Mutations in a minibinder modelled against allograft inflammatory factor 1

The target was allograft inflammatory factor 1.

Target sequence: MDHNAQGGKAYGLLKSQQEERLLSINETYLSDPKHAEEEDLSSKLEMFKKKYMEFDLNDQGEIDLMGLKQMLEKLGLAKTHLELKKMMSEVVGDTSKETISYNDFLNMMLGKKNAILKLILMFEGMGKEQEKKDVAPPSRKTFADLP

Starting binder sequence: SGELSEEERAEQERKEERLEEVAQRMYDILEKMQRIHRRIGSPELKRRYWRLMMRVRRILIIALVRLMLRLGIPLAPNLRRMYRRAAREARAAQ

Predicted complex (target, then binder):
């Protein structure tokens, strides 16, 4: 399959550049003493990068109002335009900002705000991991006995 | 906005605040369980603990959706699908 004629080459380069930028940001979080006590930070950051890239990102590589709306609809949360603006300002912490940067997204994911979104993302992530385990040996019914 | 009265907007905000508080507690439960799971060395215990985590997730999905319905907060299709599957699995586990 060849994507060169439809701009697939340009899209692939854009996504690669976006991912490299997110990896660079992850490296700054891994070296930041503010996050030194965060357990499994490297694994969390890799998961958060993948999740952020699932959003429809604008030309600046950030989540705008349309990208947030599309992700929430995909995750099963229906929001009005005003609710979306409110959610965006709560994630960013600044009403003048009109996008969610990867730094904003990481601060939300590592912080104590936006619990509904974080919970839905966690449910989805655990479900995806369970689907991968469906090809593994089955049959541990004993967990029902745990306290 | 002129679509909702101030009273209706205030009530909607209180409902959303309550939902956020409950969701934070649910998130904290699962996040703590994930931390424990990562530290389990025994492959057998790790698999057993993962199954416990998935049962807790199922319970929390059902609880979250039921709370949203009681509060009149609409469900989009993906969350509705998660709920339907969770409810089926909960009945099959009885």
């Amino acid at each position: 399959m060849d994507h060169n004629a439809q701009g697939g080459k340009a899209y692939g380069l854009l996504k690669s550049q976006q991912e490299e930028r997110l990896l660079s940001i992850n490296e700054t979080y891994l070296s930041d003493p503010k996050h030194a006590e965060e357990e499994d930070l490297s694994s969390k950051l890799e998961m958060f990068k993948k999740k952020y890239m699932e959003f429809d990102l604008n030309d600046q590589g950030e989540i705008d109002l349309m990208g947030l709306k599309q992700m929430l609809e995909k995750l099963g949360l229906a929001k009005t335009h005003l609710e979306l603006k409110k959610m965006m300002s709560e994630v960013v912490g600044d009403t003048s900002k009109e996008t969610i940067s990867y730094n904003d997204f990481l601060n939300m994911m590592l912080g104590k705000k936006n619990a509904i979104l974080k919970l839905i993302l966690m449910f989805e992530g655990m479900g995806k991991e369970q689907e991968k385990k469906d090809v593994a040996p089955p049959s541990r019914k004993t967990f029902a006995d745990l306290p | 906005s002129g679509e909702l009265s101030e009273e209706e907007r205030a009530e909607q905000e209180r409902k959303e605040e309550r939902l956020e508080e409950v969701a934070q507690r649910m998130y904290d439960i699962l996040e703590k369980m994930q931390r424990i799971h990562r530290r389990i060395g025994s492959p057998e215990l790790k698999r057993r603990y993962w199954r416990l985590m998935m049962r807790v997730r199922r319970i929390l999905i059902i609880a979250l959706v039921r709370l949203m319905l009681r509060l009149g907060i609409p469900l989009a299709p993906n969350l509705r699908r998660m709920y339907r599957r969770a409810a089926r699995e909960a009945r099959a586990a009885q």

None of these binders was made or assayed, and all structures and binding effects were computed.

The first design placed methionine at binder Leu30, which lay against target Met122, Phe123 and Met126, and alanine at Arg39, which had no lasting contact. The variant's predicted affinity, compared with that of the starting binder, was about the same. Met30 kept both target methionines but lost Phe123, suggesting some tolerance for another hydrophobic side chain. Neither mutation was kept.

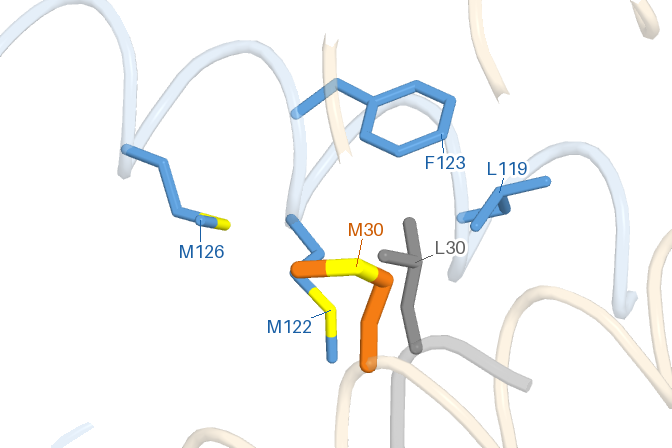
Methionine in place of Leu30 near target Leu119, Met122, Phe123 and Met126, with the old side chain gray, the new one orange and target residues blue. These views use one predicted model apiece and draw its polar contacts as dashes; the text follows the consensus of the predictions, so the two can differ.

Binder Asp28, salt-bridged to target Lys112, next became glutamate, and Ala76, whose backbone hydrogen-bonded to target Gly76, became tyrosine. Phenylalanine replaced Tyr49 and lysine replaced Arg51, both non-contacting. The modelled hold on the target was neither tighter nor looser. Glu28 only grazed Lys112, while Tyr76 lost the hydrogen bond but rested on target Gly76 and Leu77. These differences may have been minor or may have cancelled, and the starting binder remained the working design.

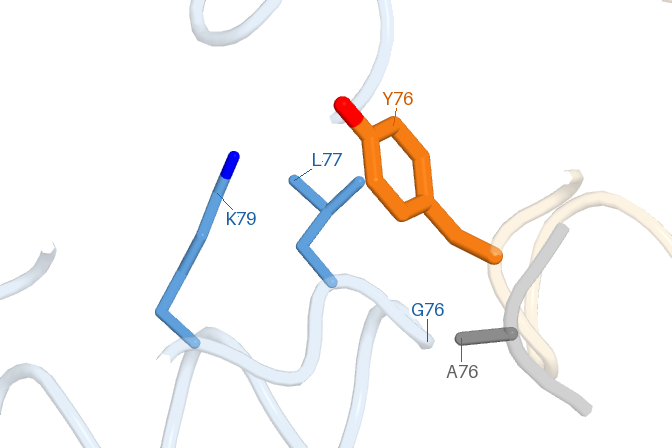
Tyrosine in place of Ala76 near target Gly76, Leu77 and Lys79, with the old binder overlaid on the new pose.

Tryptophan was then put in place of binder Ile61, which touched target Phe123, and histidine in place of Asn78, which contacted target Leu75 and hydrogen-bonded to the backbone of target Lys74. Once these were introduced, predicted binding became tighter, and this became the working design. The pose shifted, with Trp61 reaching target Leu146 and Pro147 as well as Phe123, and His78 making no lasting contact. The larger ring may have buried more hydrophobic surface, although neither mutation was tried alone.

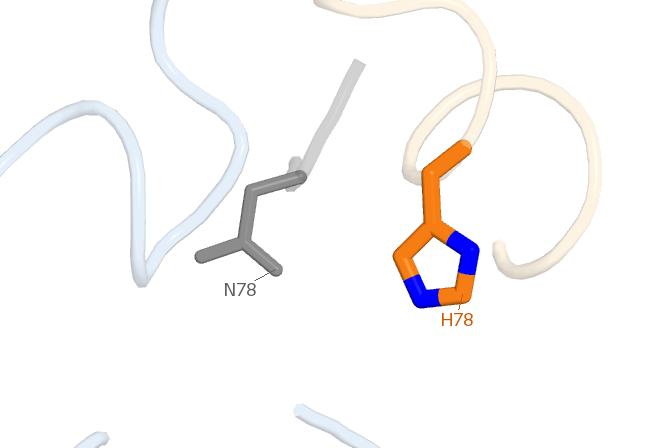
Histidine in place of Asn78, with the old binder overlaid on the new pose and no target residue near enough to draw.

Arginine replaced binder Glu20, which hydrogen-bonded to the backbone of target Ala115, and aspartate replaced Glu31, which paired with target Lys44 and touched Met122. Predicted affinity was far lower than that of the working design, and the pair was discarded. The model could not place this binder reliably. Charge reversal at position 20 or shorter reach at 31 could each have removed a polar anchor.

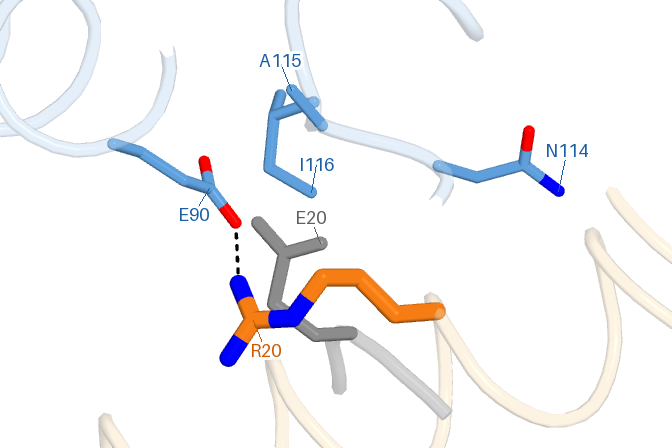
Arginine in place of Glu20 near target Glu90, Asn114, Ala115 and Ile116.

The next mutation was lysine in place of binder Arg58, which lay against target Phe143 and Leu146. It had no clear effect on the computed hold and was not kept. Lys58 made no lasting contact, so these contacts near the target's C terminus probably contributed little.

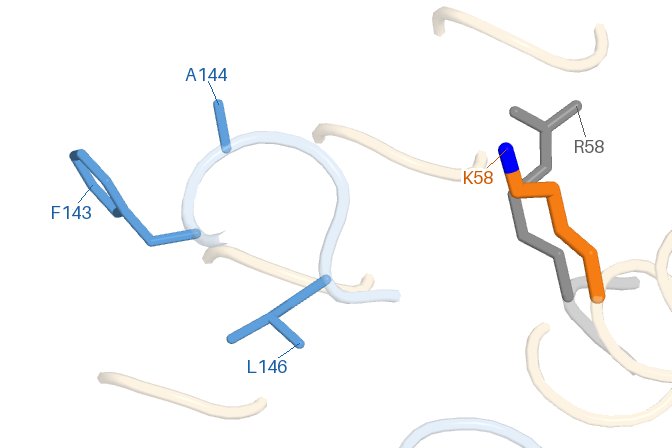
Lysine in place of Arg58 near target Phe143, Ala144 and Leu146.

Valine replaced binder Pro74, a loop residue without lasting target contact. With valine introduced, the binder was predicted to be neither tighter nor weaker. Val74 also stayed clear of the target, which probably explained the result, and proline was retained.

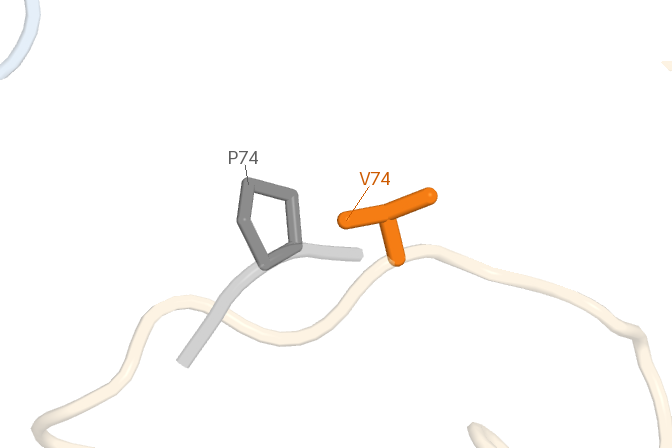
Valine in place of Pro74, with the old binder overlaid on the new pose and no target residue near enough to draw.

Serine replaced binder Gln34, which brushed target Met122 and Met126. The variant's predicted affinity was lower, and glutamine was retained. Ser34 lost those contacts and the pose shifted, suggesting that the longer side chain had helped to seat the first helix.

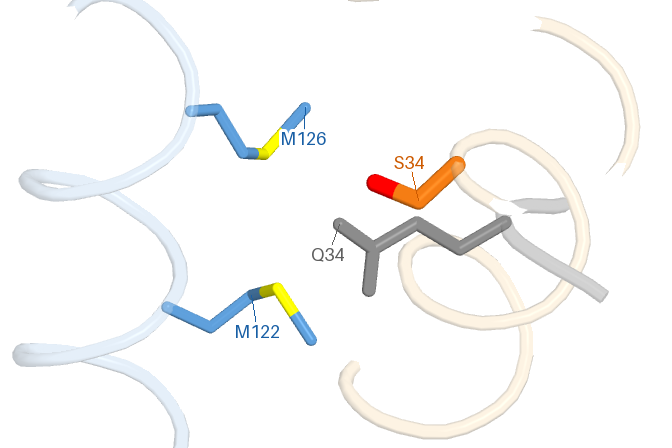
Serine in place of Gln34 near target Met122 and Met126.

Leucine was put in place of binder Arg35, which formed a salt bridge with target Glu39, and isoleucine in place of the non-contacting binder Leu75. The modelled hold was about the same, and neither was kept. In a shifted pose, Leu35 lay against target Asp40, Ser43, Lys44 and Met47, and binder Gln34 and Arg38 also reached Met47. The new packing may have offset the lost salt bridge.

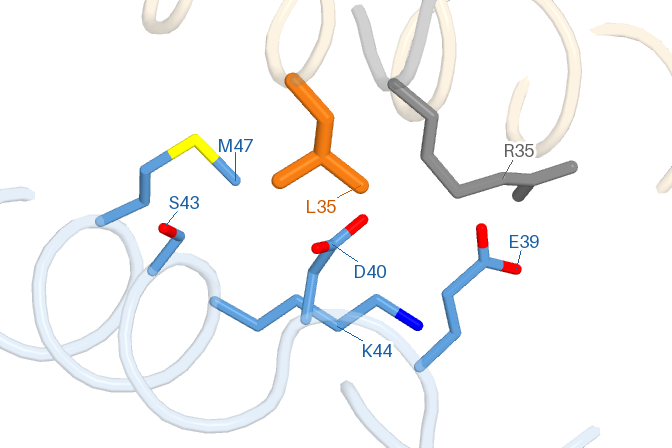
Leucine in place of Arg35 near target Glu39, Asp40, Ser43, Lys44 and Met47.

Phenylalanine replaced binder Leu64, which grazed target Leu119, and leucine replaced Ala76, which now grazed target Ala78. The non-contacting Glu6 and Gln12 became proline and asparagine. Once these were introduced, predicted binding became tighter, and all four entered the working design. Phe64 lay against target Ile116 and Leu119, and Leu76 against target Leu77, Ala78 and Lys79. Larger hydrophobic side chains plausibly filled two loosely occupied sites, though no single mutation could be credited.

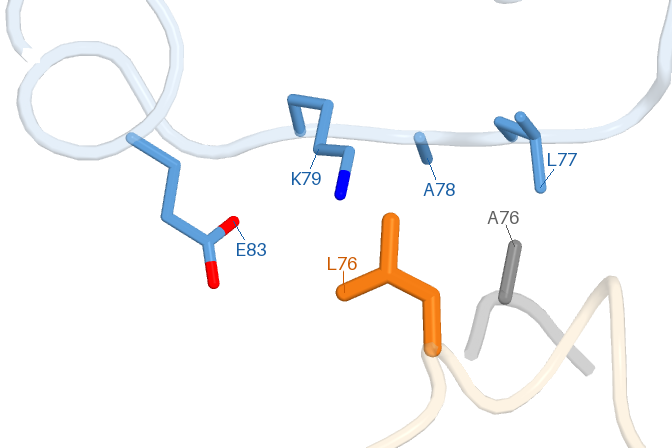
Leucine in place of Ala76 near target Leu77, Ala78, Lys79 and Glu83, with the old binder overlaid on the new pose.

Alanine replaced binder Gln24, which rested on target Ala115, and glutamate replaced the non-contacting Arg9. Predicted affinity was higher than that of the working design, and both were carried forward. Ala24 only skimmed Ala115, but binder Trp50 gained a hydrogen bond to target Glu129, which binder Met54 also reached. Contacts at the mutated positions did not explain the gain.

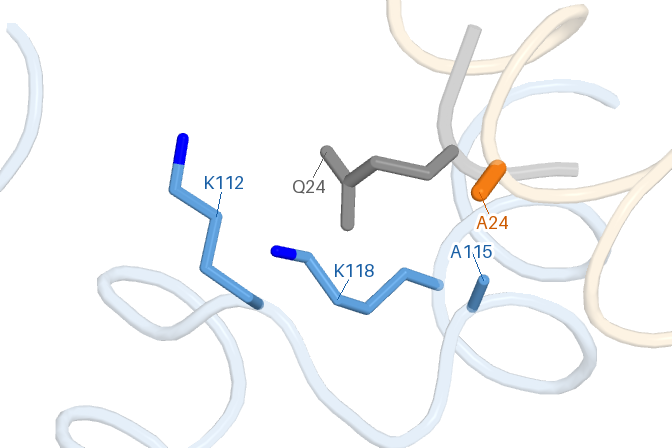
Alanine in place of Gln24 near target Lys112, Ala115 and Lys118.

The next mutations were leucine in place of binder Tyr27, which lay across target Lys118, Leu119 and Met122, and glutamine in place of Arg58, by then out of contact. The computed hold was much looser, and both were rejected. Leu27 kept those neighbors and added target Ala115, but binder Leu30 lost target Phe123 and Met126. Since lysine had been tolerated at 58, loss of the broad aromatic ring was the likelier, though unproven, cause.

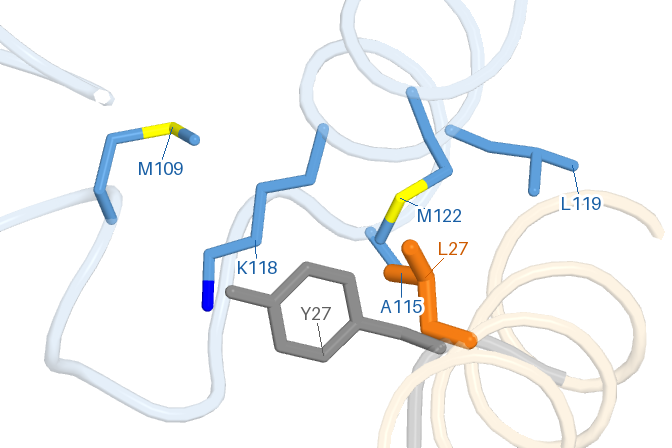
Leucine in place of Tyr27 near target Met109, Ala115, Lys118, Leu119 and Met122.

Lysine replaced binder Arg39, now salt-bridged to target Glu39 and Asp40, and alanine replaced the non-contacting Arg85. With these introduced, predicted binding became neither tighter nor weaker, and the working design stood. Lys39 formed neither bridge. Such ion pairs at the edge of an interface compete with water and may have added little.

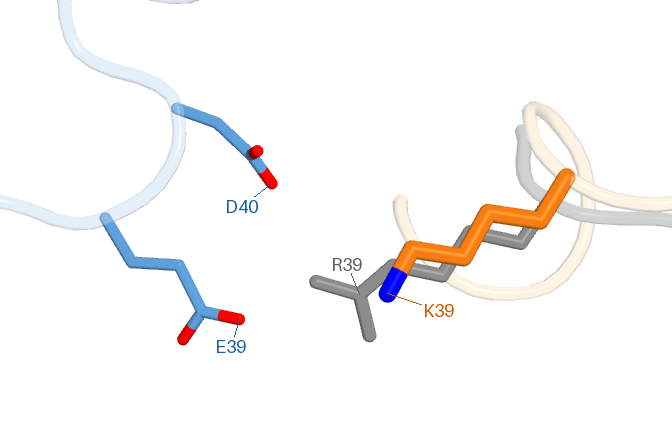
Lysine in place of binder Arg39 near target Glu39 and Asp40.

Methionine replaced binder Glu16, which paired with target Lys86 and sat near Glu90, and asparagine replaced Leu30, which touched target Met122, Phe123 and Met126. Predicted affinity was far lower, and neither was kept. The pose shifted, Met16 merely brushed target Ile116, and Asn30 retained only Met122. A polar amide probably suited this hydrophobic patch less than leucine or methionine had, although the lost salt bridge could also have mattered.

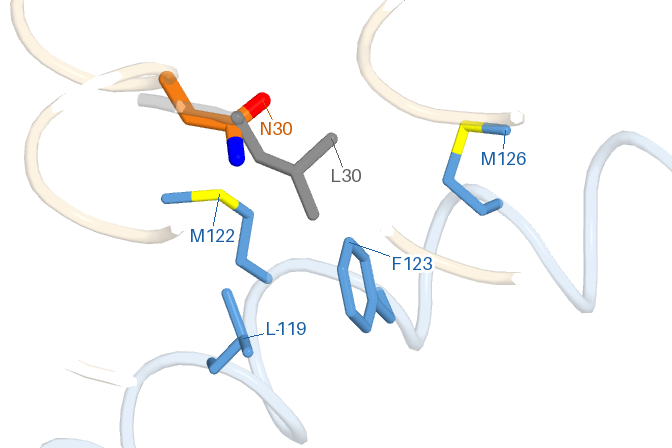
Asparagine in place of Leu30 near target Leu119, Met122, Phe123 and Met126.

Arginine was put in place of binder Pro74, which by now grazed target Ala78. The modelled hold was tighter, and this became the working design. Arg74 only lightly touched target Gly76, Leu77 and Ala78, but binder His78 gained hydrogen bonds to the backbone of target Glu73 and Lys74. The benefit may have come indirectly, through resettling of the loop. Removing proline was not evidently enough, since valine had been neutral in an earlier design.

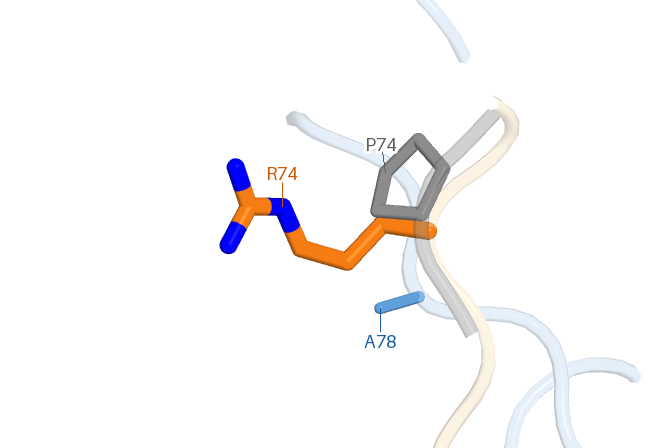
Arginine in place of Pro74 near target Ala78.

Valine replaced binder Ala23, which touched target Ala115, Ile116 and Leu119, and leucine replaced Arg35, paired with target Glu39. Lysine replaced Arg57, which hydrogen-bonded to the backbone of target Phe123, and isoleucine replaced Leu76, which contacted target Glu73 and Gly76 through Ala78. Once these were introduced, predicted binding became much weaker, and all were discarded. The pose shifted, Lys57 lost the hydrogen bond, Ile76 lost its contacts, and binder Glu20 withdrew from target Asn114. Val23 kept its neighbors but may have crowded them. Leu35 had been tolerated before, so the other three were likelier causes.

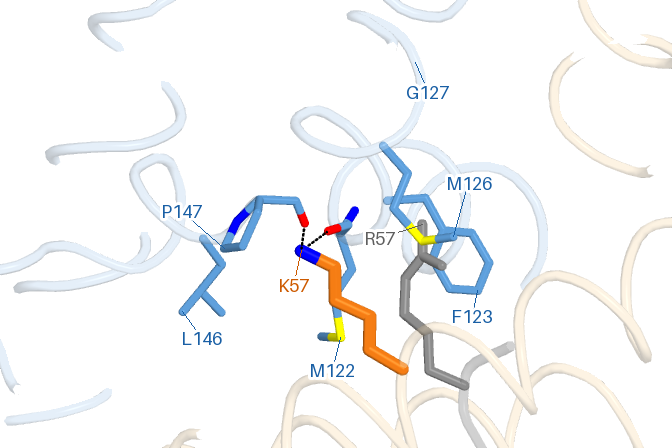
Lysine in place of Arg57 near target Met122, Phe123, Met126 and Gly127.

Proline alone replaced binder Leu76, which lay along that same target stretch and shared a backbone hydrogen bond with target Gly76. Predicted affinity was far lower, and leucine was retained. Pro76 only skimmed Gly76, and binder Met68 lost target Leu77. Proline cannot donate a backbone hydrogen bond, but the tyrosine design had lost that bond without penalty, so lost packing and a constrained loop probably mattered too.

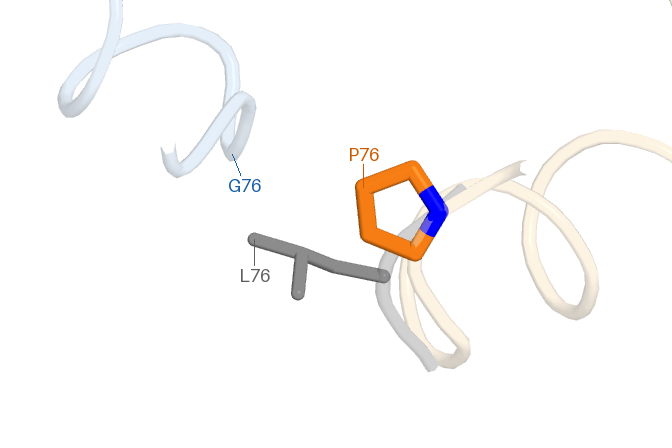
Proline in place of Leu76 near target Gly76, with the old binder overlaid on the new pose.

Arginine replaced both binder Glu16, which now grazed target Ile116, and Trp61, which rested on target Phe123. Lysine replaced Arg38, paired with target Asp40, and phenylalanine replaced Leu79, which touched target Gly76. The computed hold was much looser, and none was kept. Arg61 and Phe79 both reached target Leu75 and Pro147, but Lys38 lost its salt bridge and binder His78 its hydrogen bonds. Arg16 paired with target Glu90 while approaching the like-charged Lys86. A charge beside Phe123 may also have been costly, but the effects could not be separated.

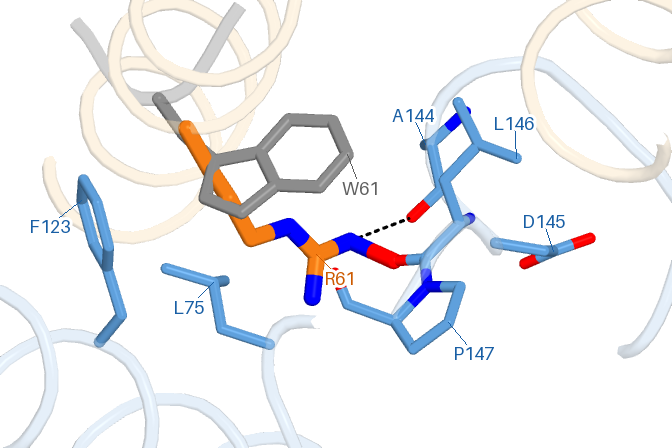
Arginine in place of Trp61 near target Leu75, Phe123, Leu146 and Pro147.

Lysine alone replaced binder Glu16, which lightly touched target Ile116. With lysine introduced, predicted binding became weaker, and glutamate was retained. Lys16 formed a salt bridge with target Glu90, but binder Glu20 lost hydrogen bonds to the backbone of target Asn114 and Ile116, and binder His78 lost one to target Glu73. The new ion pair apparently did not repay those losses.

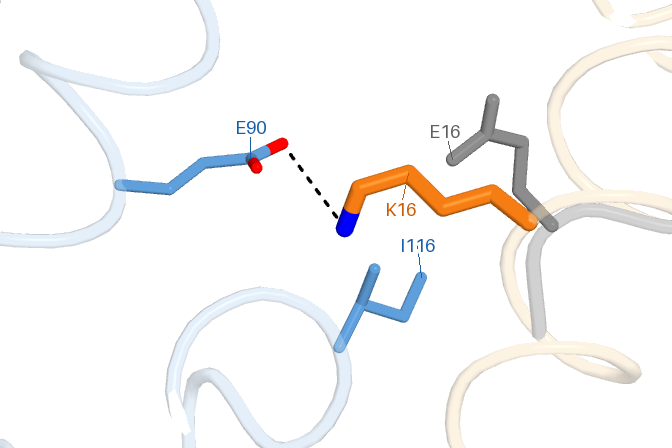
Lysine in place of Glu16 near target Glu90 and Ile116.

The best design overall was the one that introduced Arg74, and it also carried Pro6, Glu9, Asn12, Ala24, Trp61, Phe64, Leu76 and His78. It was predicted to bind far better than the starting binder, with a confidently modelled interface.

Final binder sequence: SGELSPEEEAENERKEERLEEVAARMYDILEKMQRIHRRIGSPELKRRYWRLMMRVRRILWIAFVRLMLRLGIRLLPHLRRMYRRAAREARAAQ

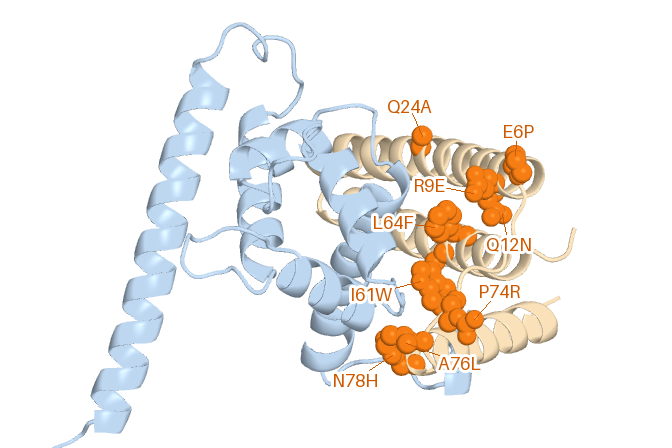
The final complex, with the target pale blue, the binder pale orange and side chains that differ from the start as orange spheres.

Overall, the predictions favored hydrophobic cover for target Ile116, Leu119, Met122, Phe123 and Met126, with a small residue at binder position 23, aromatic rings at 27, 61 and 64, and leucine or methionine at 30. Binder Trp50 and Met54 extended this surface toward target Glu129 and Gln130. Several of these preferences rested on combined mutations.

Around that core, the favored design held the target's backbone through binder Glu20 at Asn114 to Ile116, Arg57 at Phe123, and His78 at Glu73, Lys74 and Gly76, while binder Glu31 paired with target Lys44. The binder's loop did best with arginine at 74 and leucine at 76, whereas its salt bridges from positions 35 and 39 appeared dispensable. The predictions argued against proline at 76, serine at 34 and a positive charge at 16, and less directly against a polar residue at 30 or loss of the ring at 27.